Student: A tryptophan stands out in a loop of this target, a Lar family restriction alleviation protein. We start with an antibody Fv against it.

Target: MKPMMNDDGLLECPFCGGISAYKDYCHHRSMHNVACGDCGCGTDEWLYEEGAVKSWNTRNGHLYTADDYKQDAVERANGL

Starting design: VH: EVQLVQSGAEVKKPGESLKISCQAFGYTFTDYFIEWIRQMPGQGLEWIGLIDPEYSYANYNENFKGQATLSADKSSSTAYLQWSSLKASDTAMYFCARRTYHYDDDEDNKYWGQGTMVTVSS VL: DVVMTQTPLSLPVTPGEPASISCTSGQSSHKSILSFFLHWYLQKPGQSPKLLIYKASNRASGVPDRFSGSGSGTDFTLKISRVEAEDVGVYFCSQDQKLPFTFGQGTKLEIK

Predicted starting complex, target first:
């Protein structure tokens, strides 16, 4: 049930399921967002990158973090 | 020591314009945002906007677009708030404040100017 | 705009007694992470606002431990375990999650 998280710590896209999400920065506005590299959907602009990341990584009111995925890495290493 | 020093109190008539200064001391001016907040008598706080003095890009509260203009002068380490066509309802204390570029540095957001009282009356 | 609603707006307190102030956000698409962007300020008479609590529960440097913040989702509370005369002023909650940043209406704490 847990969404996939890519190597940049960003969840799969909630609209297309792609894993190409990336952190973006608009120099002219000094604002951050996260966007999907496949379909182009993204978060609102945030003054702080961490806000954009938290916004992207929240699904149904639950904030996913790297800690949620540490056990998955352990299980893969042990062949579970 | 970090300090923001604002220009003095002003008395204006309706329809006049305003330019308030906020001069920064004790830190590298282009390493932080400058925010502007106003407080009407009797009073809530209203966020006006912020400026990135490195790039001179400003973000505005939509309620004040067309009235407020933010600018910054790197050479004098000074931010400015301009307000066009003042109304009596623009009577307020106007504050500048330093805002960190970095999410984890919230305690660097504690530095406010002393305020500039602006009174608009006929 | 995210509307921040404080209660009470006026808070007369006998010195030495506790005080509690509530801050509730209006509708927000990001309510589950609002605590990361919820802060409290104290404006003493004749002064600029000063940061008191940041990220819902962290005391700013120099703030006495009689002040504490808590809450999650849309509902947040500032508590003063034992009010002192120097605590007089107006308390504001604020959010810096979404532009425009917004403040609660303020709670005026007074000694009675």

What surrounds that tryptophan?

Tutor: Target W46 shares its loop with L47 and Y48. Nearby are a helix carrying E50 and K54 and a polar stretch from H27 to S30. I mark antibody residues HC or LC for heavy or light chain, numbered sequentially along each; unmarked residues are the target's. Every structure and binding outcome here is computed, not measured.

Student: What does HC Y55→E/HC Y57→S/LC K98→R do?

Tutor: Predicted binding is improved over the start. In CDR-H2, HC Y55 has no stable partner, whereas glutamate hydrogen-bonds to H27. HC Y57 lies against H28; serine instead meets R29 and hydrogen-bonds to S30. In CDR-L3, the arginine adds a salt bridge to D44. Each suits its polar surroundings, so I cannot single one out. This becomes the running best, the base for further mutations and comparisons.

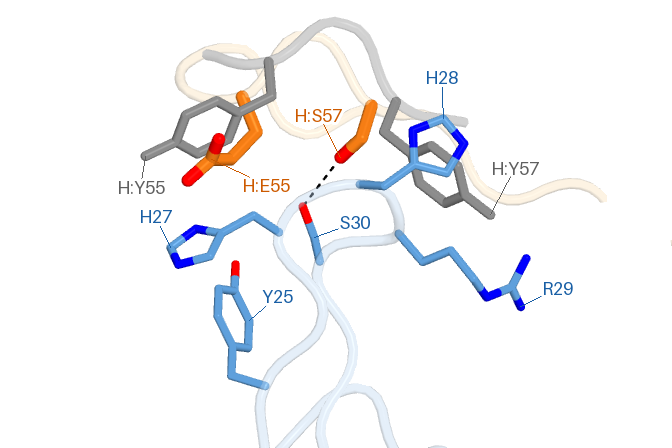
HC Y57→S and HC Y55→E near target H27 to S30, with old side chains gray, new ones orange and target residues blue. Each close-up shows one of several predicted models, with close polar atoms joined by dashes; a bond that most other predictions lack is treated as absent in the text.

Student: How about HC L50→E/HC Y101→R?

Tutor: Predicted binding is greatly reduced, and no reliable complex emerges. HC L50 in CDR-H2 normally touches L47, while HC Y101 in CDR-H3 only grazes Y48. A charge beside the hydrophobic L47 may be costly, but there are no new contacts to check.

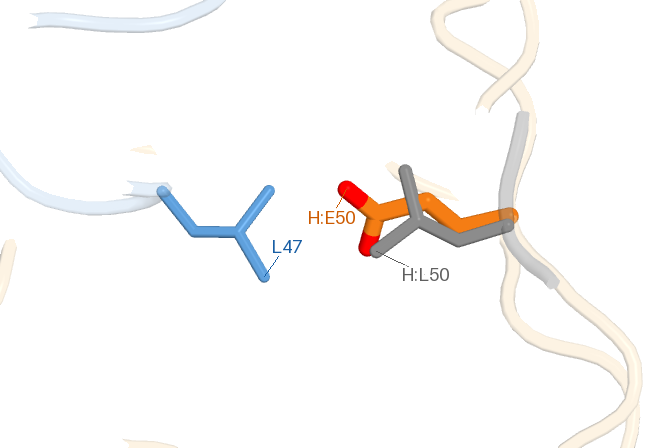
HC L50→E with target L47.

Student: And HC L50→Y/HC Y103→L/LC F37→L?

Tutor: This variant is predicted to bind far more weakly, and its placement is also uncertain. It alters the leucine against L47, the CDR-H3 tyrosine along Y48, E50 and K54, and the CDR-L1 ring beside W46 and G51. Any of these shape changes could spoil the fit.

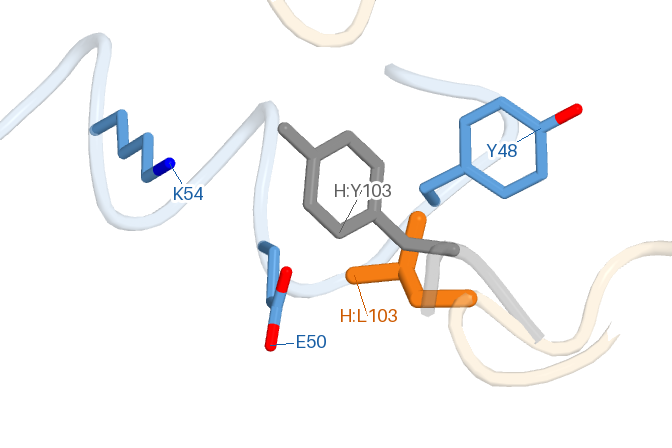
HC Y103→L with target Y48, E50 and K54.

Student: What happens with HC D52→T/HC N59→Y/HC T100→F?

Tutor: Predicted binding is reduced. In CDR-H2, HC D52 hydrogen-bonds to S30 and HC N59 to the R29 backbone, and neither replacement finds a lasting partner. HC F100 in CDR-H3 keeps the backbone bond to Y48, so I suspect the CDR-H2 losses.

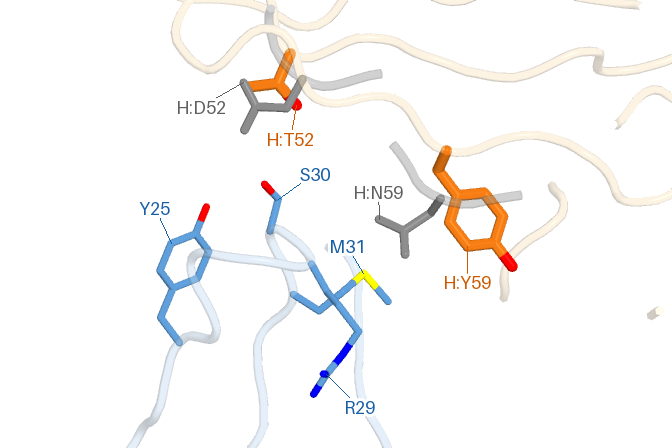
HC N59→Y and HC D52→T near target R29, S30 and M31.

Student: What about HC T100→P/HC Y103→S/LC K55→R?

Tutor: It is predicted to bind more tightly and becomes the running best. Proline keeps the backbone bond to Y48 and may stiffen CDR-H3. Serine gives up the tyrosine's K54 contact but stays against Y48 and makes a backbone hydrogen bond with E50, which HC H102 now bonds to as well. LC position 55, in CDR-L2, has no regular contact before or after.

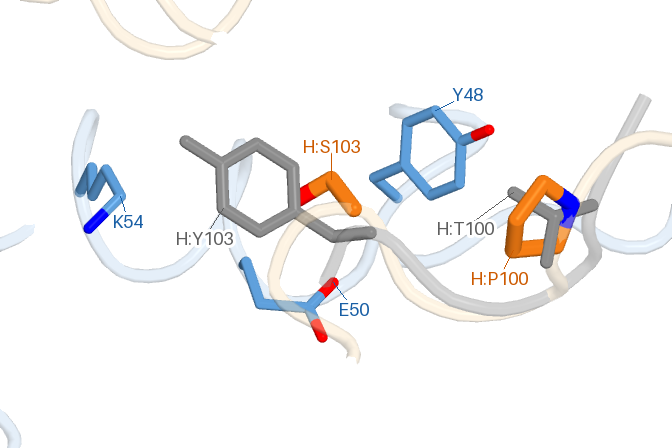
HC Y103→S and HC T100→P with target Y48, E50 and K54.

Student: How does HC Y101→L/LC S32→L fare?

Tutor: Predicted binding is reduced. HC position 101 still only brushes Y48, and LC position 32, in CDR-L1, still touches G61. Elsewhere, HC E55 loses contacts with Y25 and H27 while LC R55 gains a salt bridge to E50. These mixed shifts give no clear explanation.

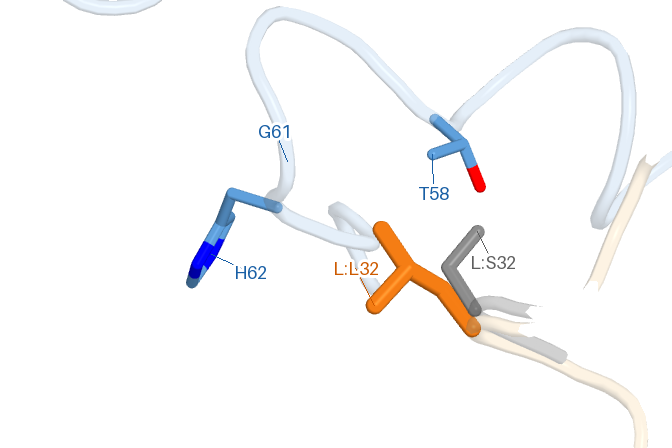
LC S32→L with target T58, G61 and H62.

Student: What comes of LC I33→D/LC F101→H?

Tutor: Predicted binding is sharply reduced. LC I33 in CDR-L1 nestles among W46, K54 and L63, and aspartate loses that hold despite the nearby lysine. In CDR-L3, histidine scarcely reaches L47, which phenylalanine covers. Both spots appear to favor hydrophobic side chains.

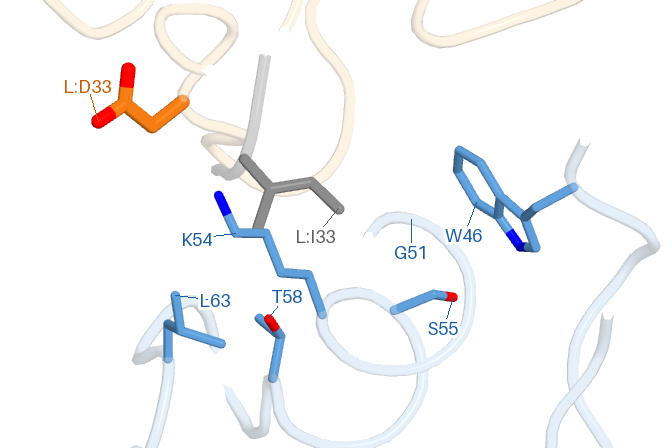
LC I33→D with target W46, K54 and L63.

Student: And LC S32→L/LC Q97→M?

Tutor: Predicted binding is improved, giving a new running best. Leucine extends the G61 contact to H62. In CDR-L3, methionine lies against W46 as glutamine does, but offers the ring a less polar surface. LC R98 now also touches W46 and bonds to the E45 backbone. The same leucine appears in an earlier, weaker variant, so its partner mutation seems to matter.

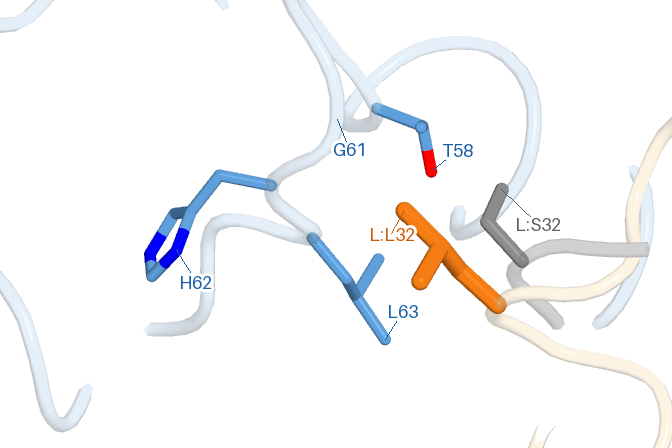
LC S32→L with target G61, H62 and L63.

Student: What does HC Y101→I/LC H30→Y give?

Tutor: Predicted binding is essentially unchanged, so the running best stands. Isoleucine is as marginal to Y48 as the tyrosine it replaces. In CDR-L1, tyrosine keeps histidine's W46 contact and also touches S55, suggesting either ring can serve.

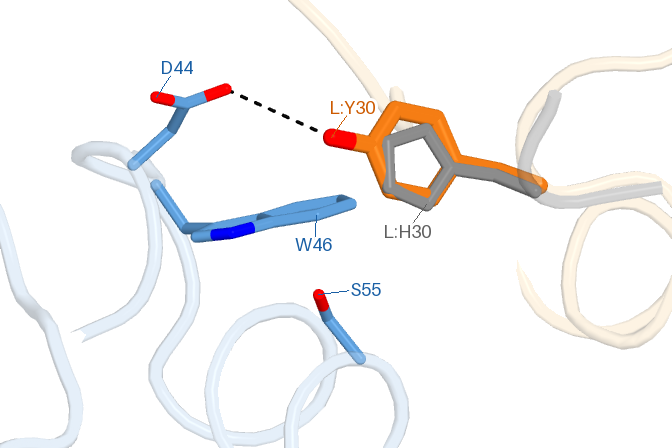
LC H30→Y with target D44, W46 and S55.

Student: How about HC E55→Y/HC S103→Y/LC R98→K?

Tutor: With these starting residues restored, predicted binding is reduced. The tyrosines still touch H27 and E50, respectively, and the lysine touches W46, but the hydrogen bonds to H27, E50 and the E45 backbone disappear. Contact alone seems a poor substitute for those bonds.

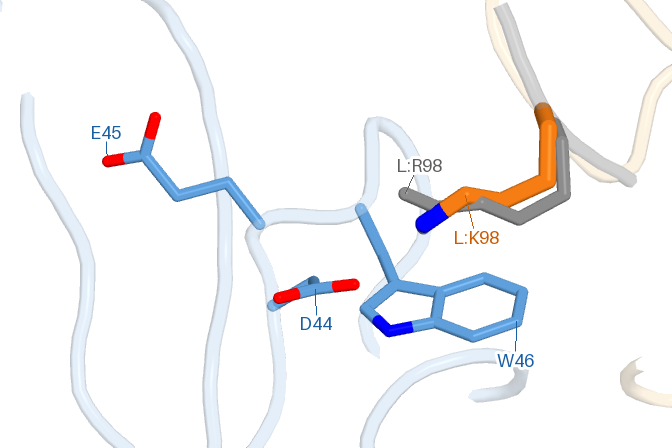
LC R98→K with target D44, E45 and W46.

Student: What of HC F33→I/HC L50→F/HC D104→R?

Tutor: The variant is predicted to bind much more weakly. HC position 33, in CDR-H1, and HC position 50 both still touch L47. In CDR-H3, arginine removes a negative charge near E50 but finds no partner. The contacts don't explain so large a drop, though the fit around L47 may depend on exact shape.

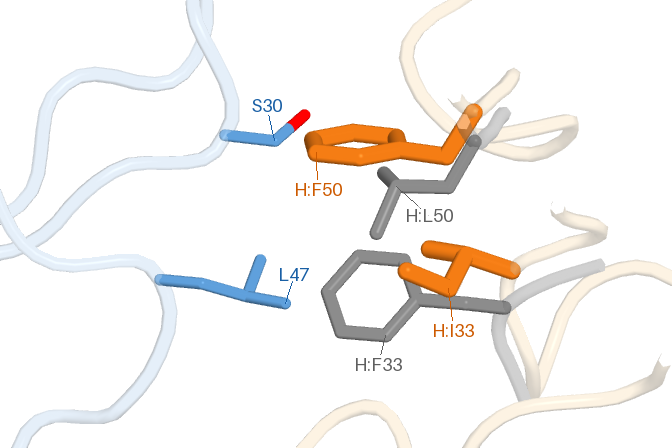
HC L50→F and HC F33→I with target S30 and L47.

Student: And HC F33→T/LC I33→V/LC D96→G?

Tutor: Predicted binding is greatly reduced. Threonine loses the phenylalanine's contact with L47, and the shorter valine keeps W46 and K54 but misses L63. LC position 96, in CDR-L3, hardly meets Y48 either way. Lost hydrophobic coverage is a plausible cause, though glycine could also loosen its loop.

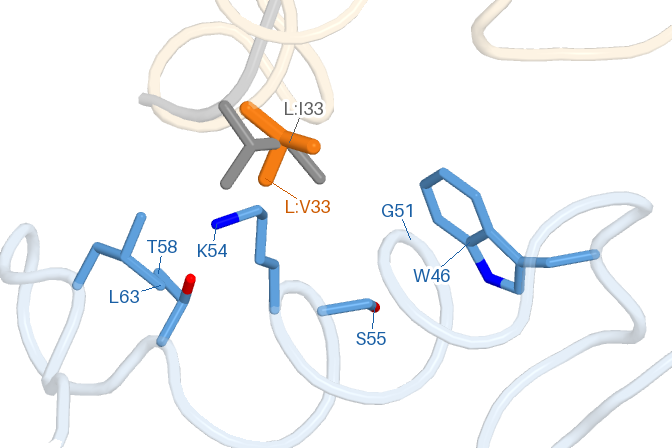
LC I33→V with target W46, K54 and L63.

Student: What happens with LC R98→F/LC L99→F?

Tutor: Far weaker binding is predicted. LC F98 stays against W46, but its side chain cannot supply arginine's hydrogen bond to E45. LC F99 keeps leucine's M31 contact and adds L47, while LC F37 shifts from Y48 to W46. The adjacent rings may crowd CDR-L3.

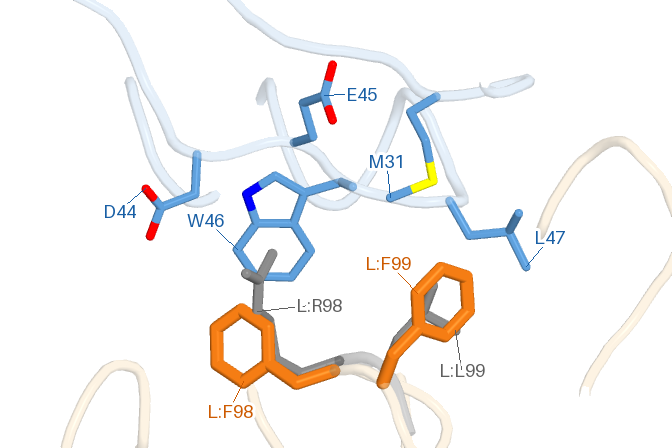
LC R98→F and LC L99→F with target M31 and D44 to L47.

Student: How does LC D96→E/LC R98→K do?

Tutor: Predicted binding is about the same, and the running best stays. Glutamate remains on the fringe of Y48. Here lysine preserves both the E45 backbone bond and the W46 contact, so keeping those interactions may matter more than which basic residue makes them.

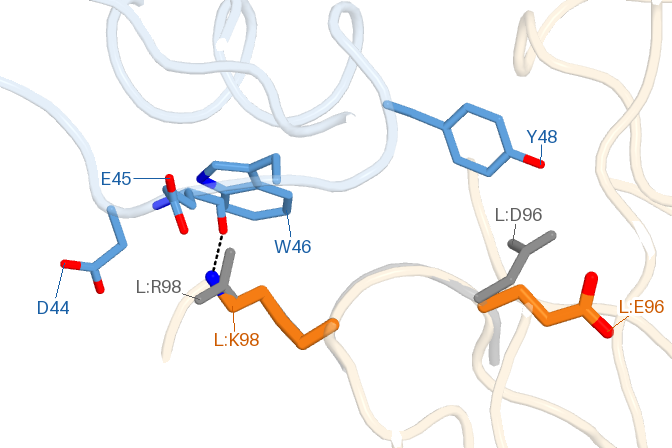
LC R98→K and LC D96→E with target D44, E45, W46 and Y48.

Student: What about HC S103→L/LC I33→T/LC R98→P?

Tutor: Predicted binding is heavily reduced. Leucine touches Y48 and E50 without serine's hydrogen bond. Threonine keeps K54 and L63 but lets go of W46, and proline touches W46 without bonding to E45. Each gives something up, so the cost may be shared.

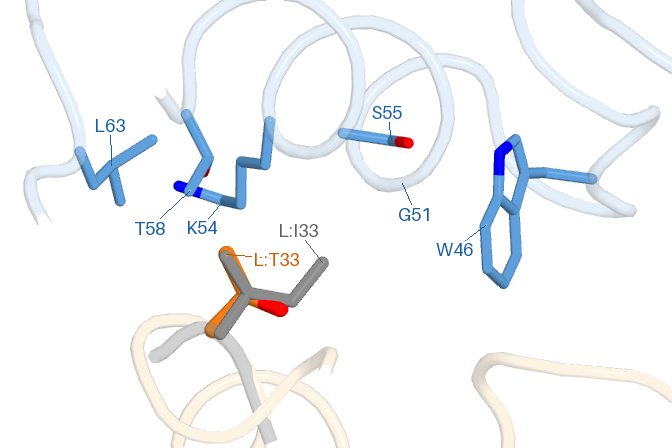
LC I33→T with target W46, K54 and L63.

Student: And HC D52→G/HC D104→R?

Tutor: It is predicted to bind more weakly. Arginine turns a likely repulsion from E50 into a salt bridge and touches Y48. However, glycine loses the S30 bond, and HC S103 and LC F37 both leave Y48. An attractive charge pair does not guarantee a better interface overall.

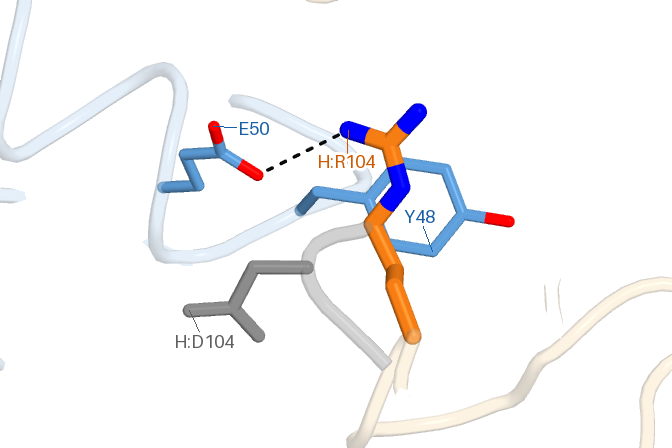
HC D104→R with target Y48 and E50, the old binder laid onto the new pose.

Student: What does HC D52→A/HC P100→G/HC Y101→L do?

Tutor: Predicted binding is practically unchanged. Alanine loses the S30 bond, but HC E55 picks up bonds to S30 and Y25, perhaps compensating. Glycine retains the backbone bond to Y48, and leucine remains peripheral. Neither the aspartate nor the proline seems indispensable, though the running best keeps both.

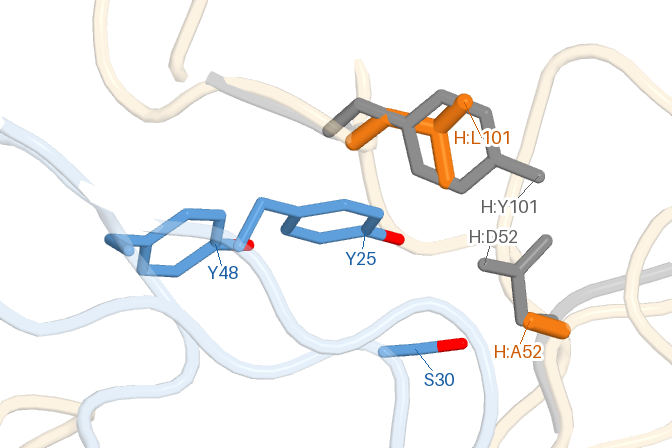
HC D52→A and HC Y101→L with target Y25, S30 and Y48.

Student: Which design comes out best overall?

Tutor: The one carrying HC Y55→E/HC Y57→S/HC T100→P/HC Y103→S and LC S32→L/LC K55→R/LC Q97→M/LC K98→R. It is predicted to bind far more tightly than the start, with a confidently modelled interface.

Final design: VH: EVQLVQSGAEVKKPGESLKISCQAFGYTFTDYFIEWIRQMPGQGLEWIGLIDPEESSANYNENFKGQATLSADKSSSTAYLQWSSLKASDTAMYFCARRPYHSDDDEDNKYWGQGTMVTVSS VL: DVVMTQTPLSLPVTPGEPASISCTSGQSSHKLILSFFLHWYLQKPGQSPKLLIYRASNRASGVPDRFSGSGSGTDFTLKISRVEAEDVGVYFCSQDMRLPFTFGQGTKLEIK

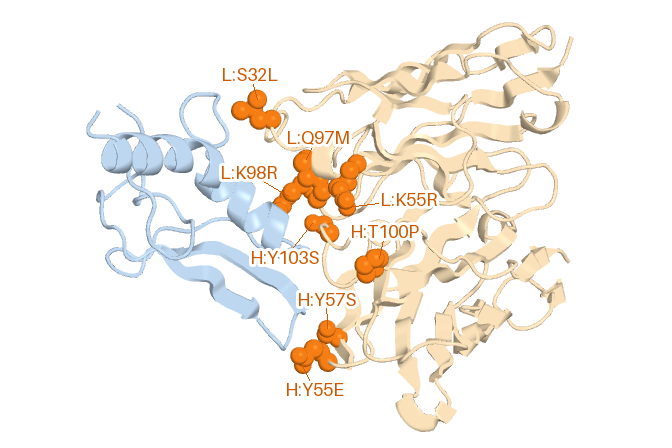
The whole final complex, target pale blue and binder pale orange, with side chains that differ from the start as orange spheres.

Student: So what does this target want from a binder?

Tutor: The predictions favor a closely fitted hydrophobic center. HC F33, HC L50 and LC F101 surround L47. LC I33 spans W46, K54 and L63, with LC M97 and a ring at LC position 30 also against W46. LC F37 meets Y48, and LC L99 meets M31.

Around that center, they favor hydrogen-bonding partners: HC E55 for H27, HC S57 for S30, HC N59 for the R29 backbone, HC R99 and the backbone at HC position 100 for Y48, a small HC S103 for E50, and arginine or lysine at LC position 98 for the E45 backbone.

They argue against charging or resizing the side chains around L47, making LC I33 shorter or polar, and trading those hydrogen bonds for bulk. Because the mutations come in groups, each single-position preference remains an inference.